The binding site on this YozE family protein from Bacillota poses a problem of mixed chemistry: nonpolar side chains on a helix lie beside charged groups and a largely polar loop. A binder has to cover the greasy surface while compensating any polar groups it takes out of water.

Target sequence: MSNINFKTWLIEASKDNDKFIKLLKLMETDSNFPEDDGKDSILIYLRVKNAGPEIMAAFEEAWEEYTKSK

Starting minibinder, 83 residues: SLDLSRMSGRELAEAFAADPGAYSPLEAARAVASKPDSPAFRVARRMIRRKLEASSRPPEDTLRENWPEIRRILREVARFLAQ

Co-folded model of the target and the binder:
Amino acid sequence: MSNINFKTWLIEASKDNDKFIKLLKLMETDSNFPEDDGKDSILIYLRVKNAGPEIMAAFEEAWEEYTKSK
Amino acid sequence: SLDLSRMSGRELAEAFAADPGAYSPLEAARAVASKPDSPAFRVARRMIRRKLEASSRPPEDTLRENWPEIRRILREVARFLAQ
Repeated sequence: MSNINFKTWLIEASKDNDKFIKLLKLMETDSNFPEDDGKDSILIYLRVKNAGPEIMAAFEEAWEEYTKSK
Repeated sequence: SLDLSRMSGRELAEAFAADPGAYSPLEAARAVASKPDSPAFRVARRMIRRKLEASSRPPEDTLRENWPEIRRILREVARFLAQ
């Protein structure tokens, strides 16, 4: 049930829309991105990297949808 | 110097905000490494480790050169812990 990780889920979710594309590109280009560390770790990381309000909002929405699909 | 390893995570973050020059970068990194597993300290440890792994220089020199960014990391950690 909860064995799909967030990045794998996000790749699939991004096939049908582009609202998560900037977030996905950031995750793909940053090899230090904490993709398996849970919501709060990712949120803190995005703040430290100064990702900006568009990416922050996309993350909150994506995580909400991800937790509903688990 | 103060024994950073005995501070709580909040105390550590506040100490860095108050006078970051009072601490050696290596002692600060060790204190961060010793904190309980939490989202905030997991991120801090991850980012410090990446800086050390990306450099061939001694850890103290690497941390000293990156101290402004490490201070920013710890400031964001403190902000998160205060919520």

All structures and effects on binding described here are computed predictions, not laboratory measurements.

Initially, the binder's third helix lays Pro39, Val43 and Met47 along target residues Asp40, Ser41, Ile44, Tyr45 and Val48, while its Arg42, Arg46 and Arg50 reach the target loop from Ser31 to Asp37. The binder's fourth helix adds Arg72, Ile73, Glu76 and Phe80. Each variant is built from, and compared with, the incumbent, meaning the best design so far.

## Variant 1: positions 46, 76 and 80

R46N, E76Y and F80Y together come out far behind the starting design in the prediction. Binder Arg46 normally hydrogen-bonds to the backbone of target Asn32 and Phe33 and forms a salt bridge with Asp37. Short, neutral asparagine probably cannot do the same, but the variant has no reliable docking to examine.

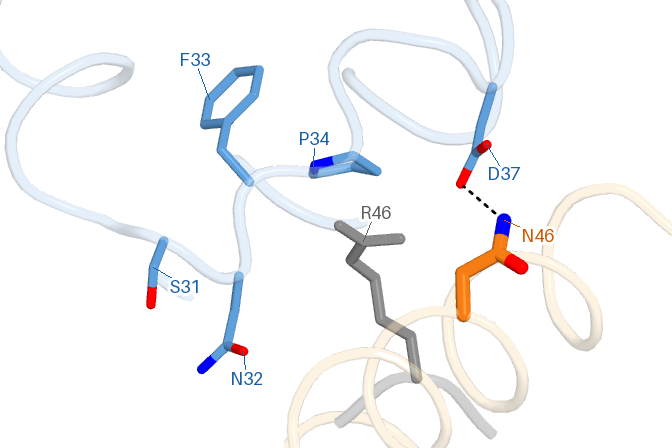
R46N near target Asn32, Phe33 and Asp37, with the old side chain gray, the new one orange and target residues blue. Here and below, any dashes link polar atoms that lie close in one sampled model; the text counts only contacts that most of the models share.

## Variant 2: positions 39, 42, 50 and 76

With P39V, R42T, R50M and E76Q, computed binding drops sharply. The binder gives up the arginines that hydrogen-bond to target Ser31 and the Asp37 backbone, and the proline resting against Asp40 and Ser41. Its placement becomes uncertain, and no single substitution can be blamed.

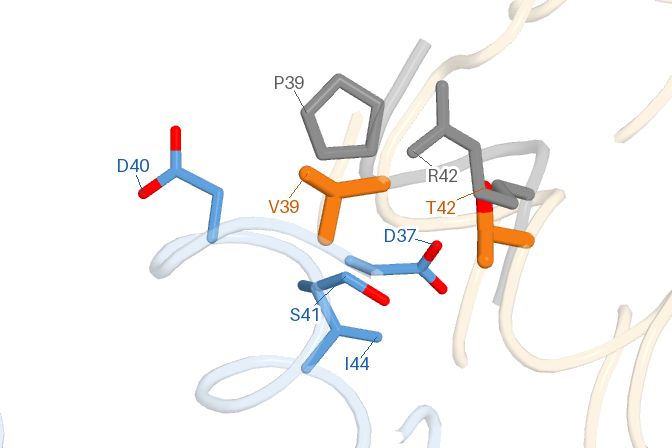
P39V and R42T beside target Asp37, Asp40, Ser41 and Ile44.

## Variant 3: positions 19, 62 and 80

The combination of D19P, T62V and F80E ranks far lower, without a dependable bound structure. Of the replaced residues, only Phe80 steadily touches the target, at Asp40 and Ile44. Glutamate there plausibly sacrifices nonpolar packing and repels the aspartate, although the other substitutions could disturb the binder's fold.

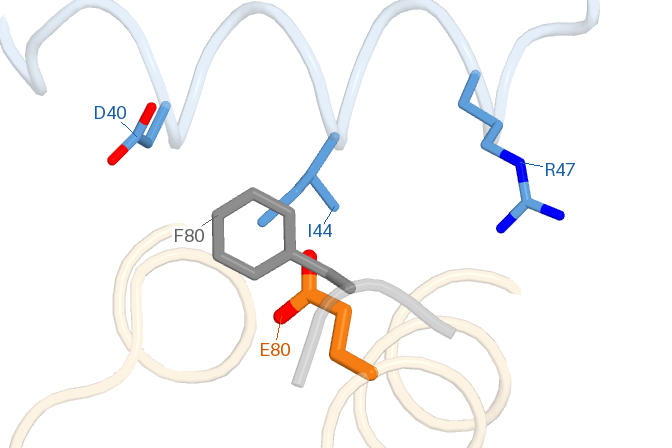
F80E with target Asp40, Ile44 and Arg47.

## Variant 4: position 15

A15V outperforms the starting design in silico and becomes the incumbent. Neither alanine nor valine at this first-helix position has lasting contact with the target. Elsewhere, binder Arg79 now lies near target Arg47, a pairing of like charges, so the contacts do not explain the gain.

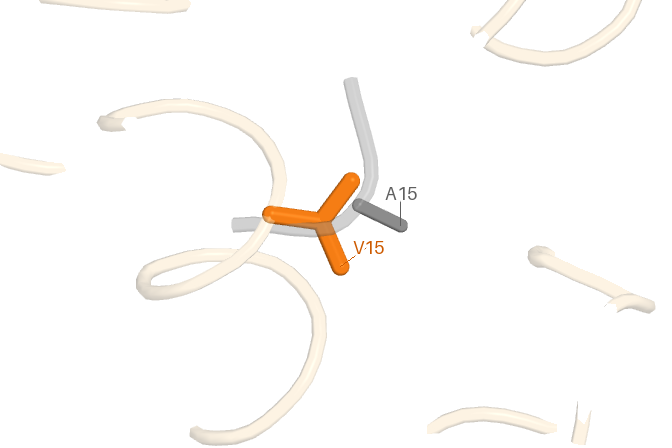
A15V, with no target residue close enough to draw.

## Variant 5: positions 72, 73, 76 and 80

R72Y, I73M, E76I and F80Y come out ahead in the prediction, and all are carried forward. Tyr72 only grazes the target, losing the arginine's hydrogen bond to the backbone of target Val48. Binder Met73 keeps contact with Val48, Ile76 with target Arg47 and Val48, and Tyr80 with target Ile44, though no longer Asp40.

A less charged fourth helix may suit this largely nonpolar patch. Binder Arg79 also leaves the vicinity of target Arg47, so the credit cannot be apportioned.

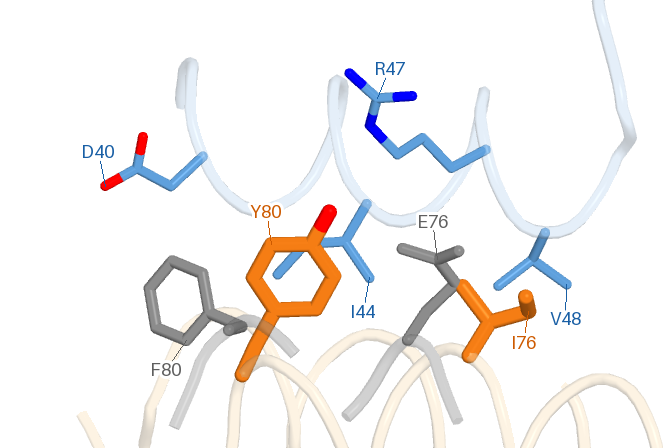
E76I and F80Y facing target Asp40, Ile44, Arg47 and Val48.

## Variant 6: positions 18 and 56

A18S and S56P leave computed binding about level, and neither is kept. These positions, in the binder's first helix and a loop, make no persistent target contact before or after substitution.

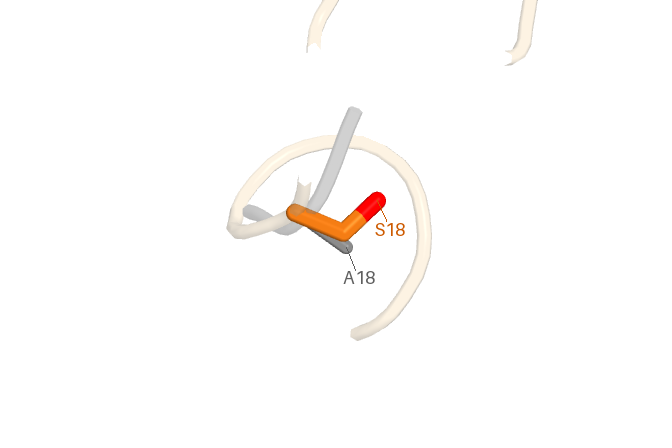
A18S, with no target residue within drawing range.

## Variant 7: positions 40, 42 and 43

A variant carrying A40V, R42Q and V43T underperforms severely in silico and cannot be placed with confidence. Binder Val43 ordinarily nestles among target Ser41, Ile44 and Tyr45. Threonine has a similar shape but brings a hydroxyl, which may be costly to bury. Added bulk at binder position 40, near Ile44, could also contribute.

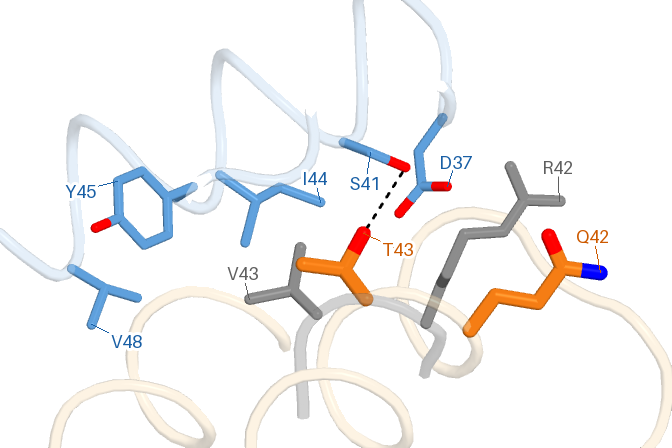
V43T and R42Q among target Asp37, Ser41, Ile44 and Tyr45.

## Variant 8: positions 47, 76 and 80

M47F, I76E and Y80F rank far below the incumbent. Binder Met47 touches target Tyr45 and Val48, whereas Phe47 retains only Val48, perhaps because a rigid ring fits less readily. Glu76 trades its packing for a salt bridge to target Arg47, and Phe80 lies against target Ile44 and Arg47. A new ion pair is thus no guarantee of a better prediction.

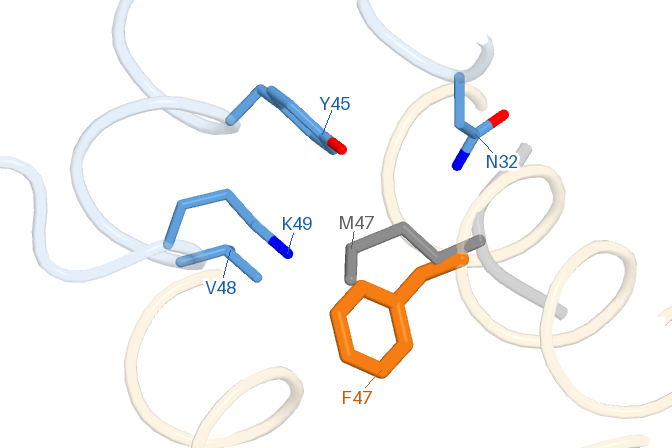
M47F near target Asn32, Tyr45, Val48 and Lys49.

## Variant 9: positions 13, 47 and 76

Computed binding goes up with A13G, M47L and I76V, giving a new incumbent. Binder Leu47 still meets target Tyr45 and Val48, Val76 still meets target Arg47 and Val48, and Gly13 lies outside the interface. Leucine has less flexibility to lose on binding than methionine, which might help, but the unchanged contacts leave the cause open.

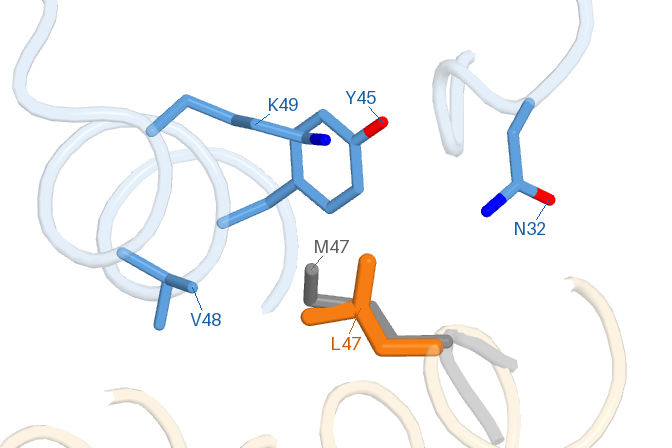
M47L alongside target Tyr45 and Val48.

## Variant 10: positions 47 and 56

L47M with S56P falls far behind in the prediction. Methionine touches target Tyr45 and Val48 as leucine does, but binder Arg46 loses its hydrogen bond to the backbone of target Asn32. Since S56P belongs to the neutral pair in variant 6, suspicion falls on methionine, although it is not tested alone.

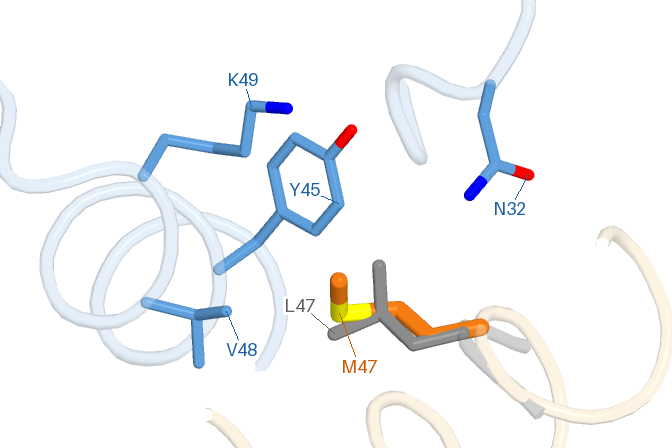
L47M with target Asn32, Tyr45 and Val48.

## Variant 11: positions 40, 50 and 73

Introducing A40L, R50D and M73F sends computed binding steeply down, and no convincing complex emerges. Aspartate is probably too short to replace binder Arg50, which hydrogen-bonds to target Ser31 and leans on Asn32. The larger residues at binder positions 40 and 73 might also crowd target Ile44 and Val48.

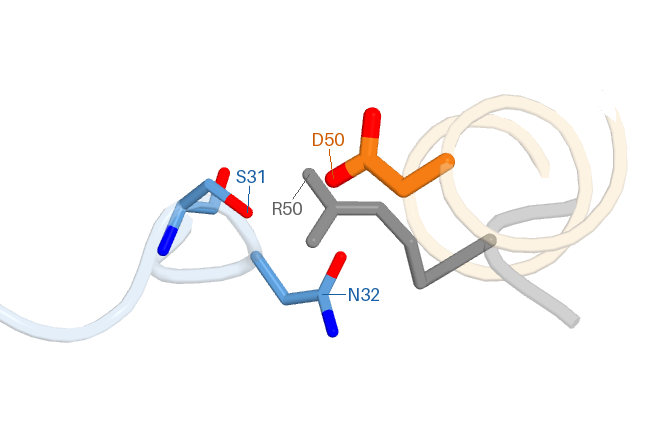
R50D beside target Ser31 and Asn32.

## Variant 12: position 43

V43I alone ranks far lower. Isoleucine preserves valine's contacts with target Ser41, Ile44 and Tyr45 and additionally reaches Pro34. So large a penalty for one extra methylene suggests that valine already fills the available space, and that the new contact reflects crowding.

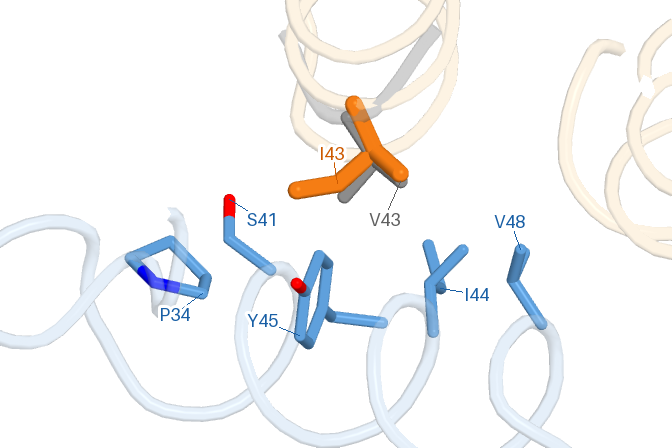
V43I among target Pro34, Ser41, Ile44 and Tyr45.

## Variant 13: positions 39, 47, 77 and 80

Together, P39A, L47G, V77I and Y80F underperform heavily in silico, leaving the binding mode unresolved. Glycine removes the binder side chain covering target Tyr45 and Val48 and tends to loosen helices. That is a plausible cause, though the other substitutions also alter residues at or bordering the interface.

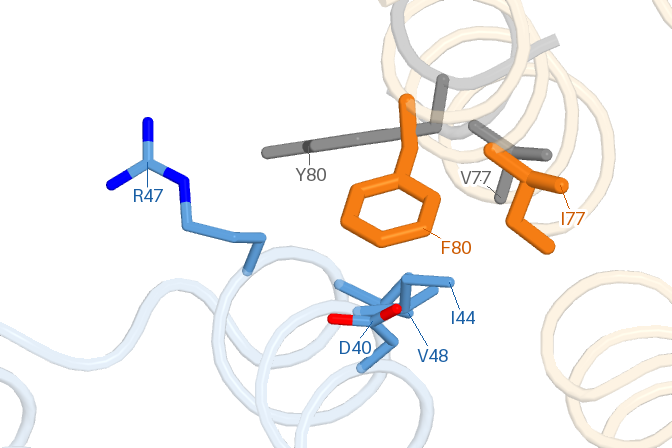
Y80F and V77I opposite target Asp40, Ile44, Arg47 and Val48.

## Variant 14: positions 42 and 72

R42K and Y72L come out behind in the prediction. Binder Lys42 stays against target Asp37 but lacks arginine's hydrogen bond to its backbone. Leu72 loses tyrosine's light touch on target Arg47 and Val48. Either substitution could be responsible, so the pair does not show that the hydrogen bond is needed.

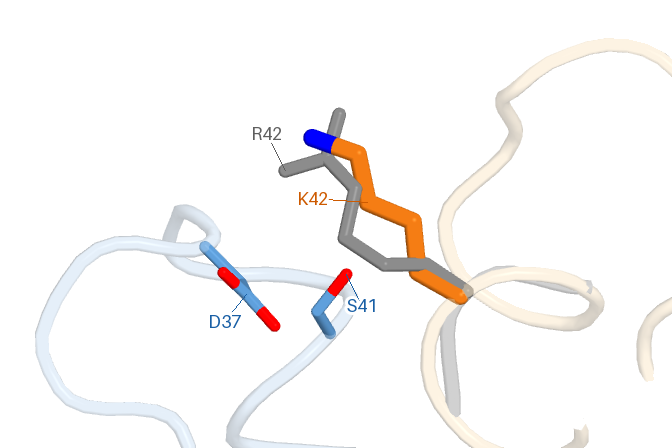
R42K next to target Asp37 and Ser41.

## Variant 15: positions 42 and 78

R42L and A78G rank higher, and both join the incumbent. Binder Leu42 gives up the hydrogen bond and packing with target Asp37 and merely brushes Ser41, while position 78 has no stable target contact either way. The hydrogen bond is evidently dispensable here. Leucine may avoid the cost of desolvating and ordering a long charged side chain, but no new contact clearly accounts for the gain.

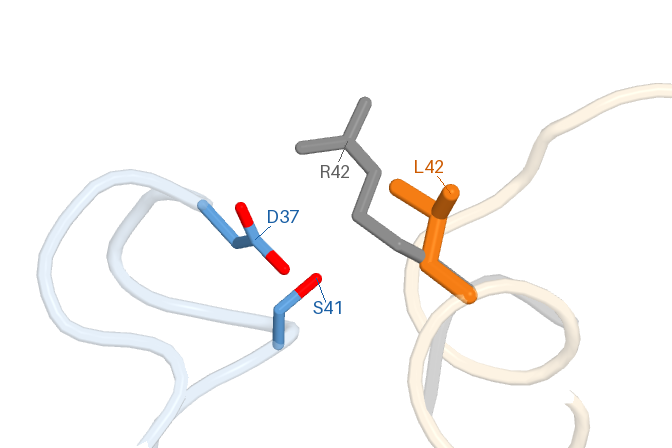
R42L next to target Asp37 and Ser41.

## Variant 16: positions 43, 47, 72 and 73

With V43D, L47V, Y72W and M73L, computed binding plunges and the binder finds no trustworthy orientation. Aspartate would put a charge where binder Val43 meets target Ile44 and Tyr45, probably at a high desolvation cost. Shortening Leu47 may also thin the packing over target Tyr45 and Val48.

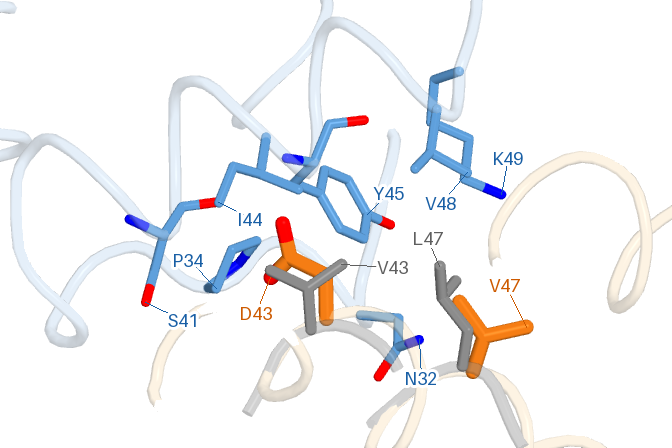
V43D and L47V, with the variant laid onto the earlier design's pose, near target Ser41, Ile44, Tyr45 and Val48.

## Variant 17: positions 42, 46, 47 and 80

L42Q, R46I, L47E and Y80Q finish far behind in the prediction, with no well-defined complex. Isoleucine cannot reproduce binder Arg46's polar bonds to the target loop, and Glu47 would bring charge to target Tyr45 and Val48. Gln80 replaces a tyrosine that, in this incumbent, covers target Ile44 and hydrogen-bonds to Arg47. Any of these could contribute.

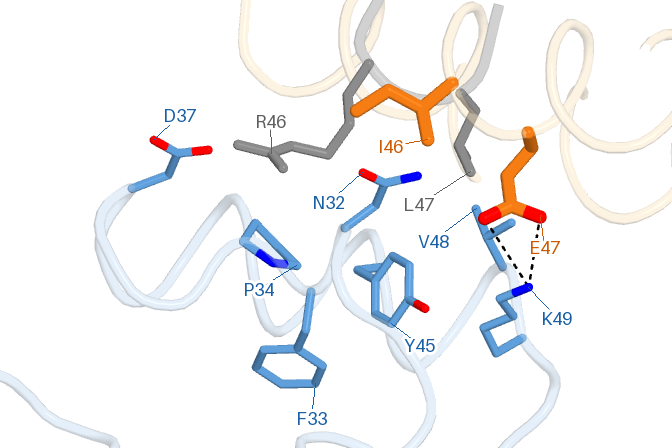
L47E and R46I with target Asn32, Pro34, Asp37, Tyr45 and Val48.

## Variant 18: position 80

On its own, Y80R greatly underperforms in silico. Arginine still touches target Ile44 but loses tyrosine's packing and hydrogen bond with target Arg47, which it probably repels. A new contact between binder Tyr72 and target Val48 does not make up the difference.

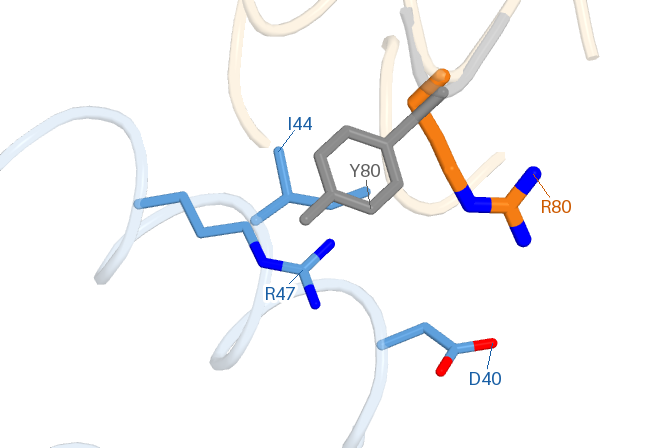
Y80R facing target Asp40, Ile44 and Arg47.

## Variant 19: position 43

V43L ranks far below the incumbent and yields no credible docked arrangement. Leucine is nonpolar like valine, but longer and branched farther from the backbone. Read with V43I, this suggests that the space against target Ser41, Ile44 and Tyr45 selects for size as well as hydrophobicity.

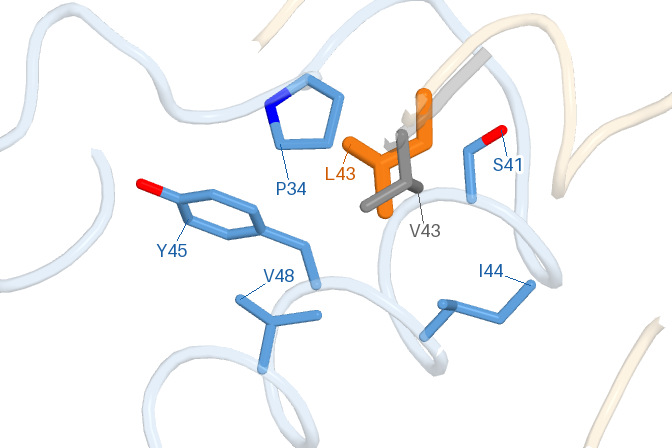
V43L among target Pro34, Ser41, Ile44 and Tyr45.

## The resulting design and what the target favors

Variant 15 is the best design overall and comes out far ahead of the start in the prediction, with a confidently modelled interface. It carries A13G, A15V, R42L, M47L, R72Y, I73M, E76V, A78G and F80Y.

Final sequence: SLDLSRMSGRELGEVFAADPGAYSPLEAARAVASKPDSPAFLVARRLIRRKLEASSRPPEDTLRENWPEIRYMLRVVGRYLAQ

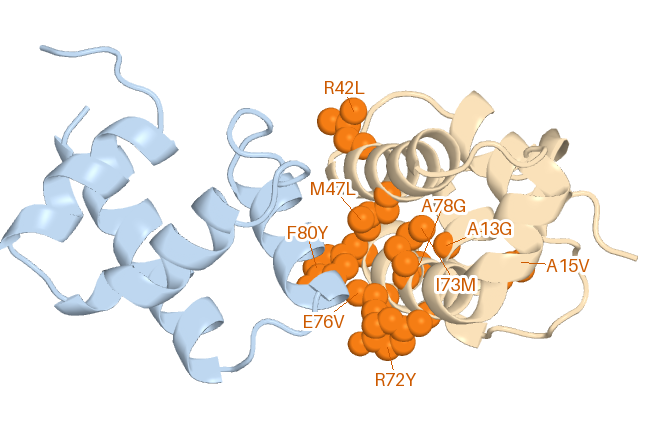
The whole final complex, with the target pale blue, the binder pale orange and side chains that differ from the start as orange spheres.

Against the target helix, the predictions favor closely fitted nonpolar side chains. The clearest case is binder Val43, on target Ser41, Ile44 and Tyr45. Binder Leu47 covers target Tyr45 and Val48, and Pro39 rests on target Asp40 and Ser41. Binder Met73 and Val76 also gather around Val48, while Tyr80 offers a ring to target Ile44 and a hydrogen bond to Arg47.

Toward the target loop, the predictions favor long hydrogen-bond donors: binder Arg46 for target Asn32 and Asp37, and Arg50 for target Ser31. These arginines are replaced only in combinations, so their individual importance is inferred. Binder position 42 does not need arginine.

The predictions argue most directly against enlarging Val43 or placing arginine at binder position 80. Combined substitutions also caution against polar residues at 43, acidic residues at 47, 50, 76 or 80, and side chains much smaller or bulkier than leucine at 47.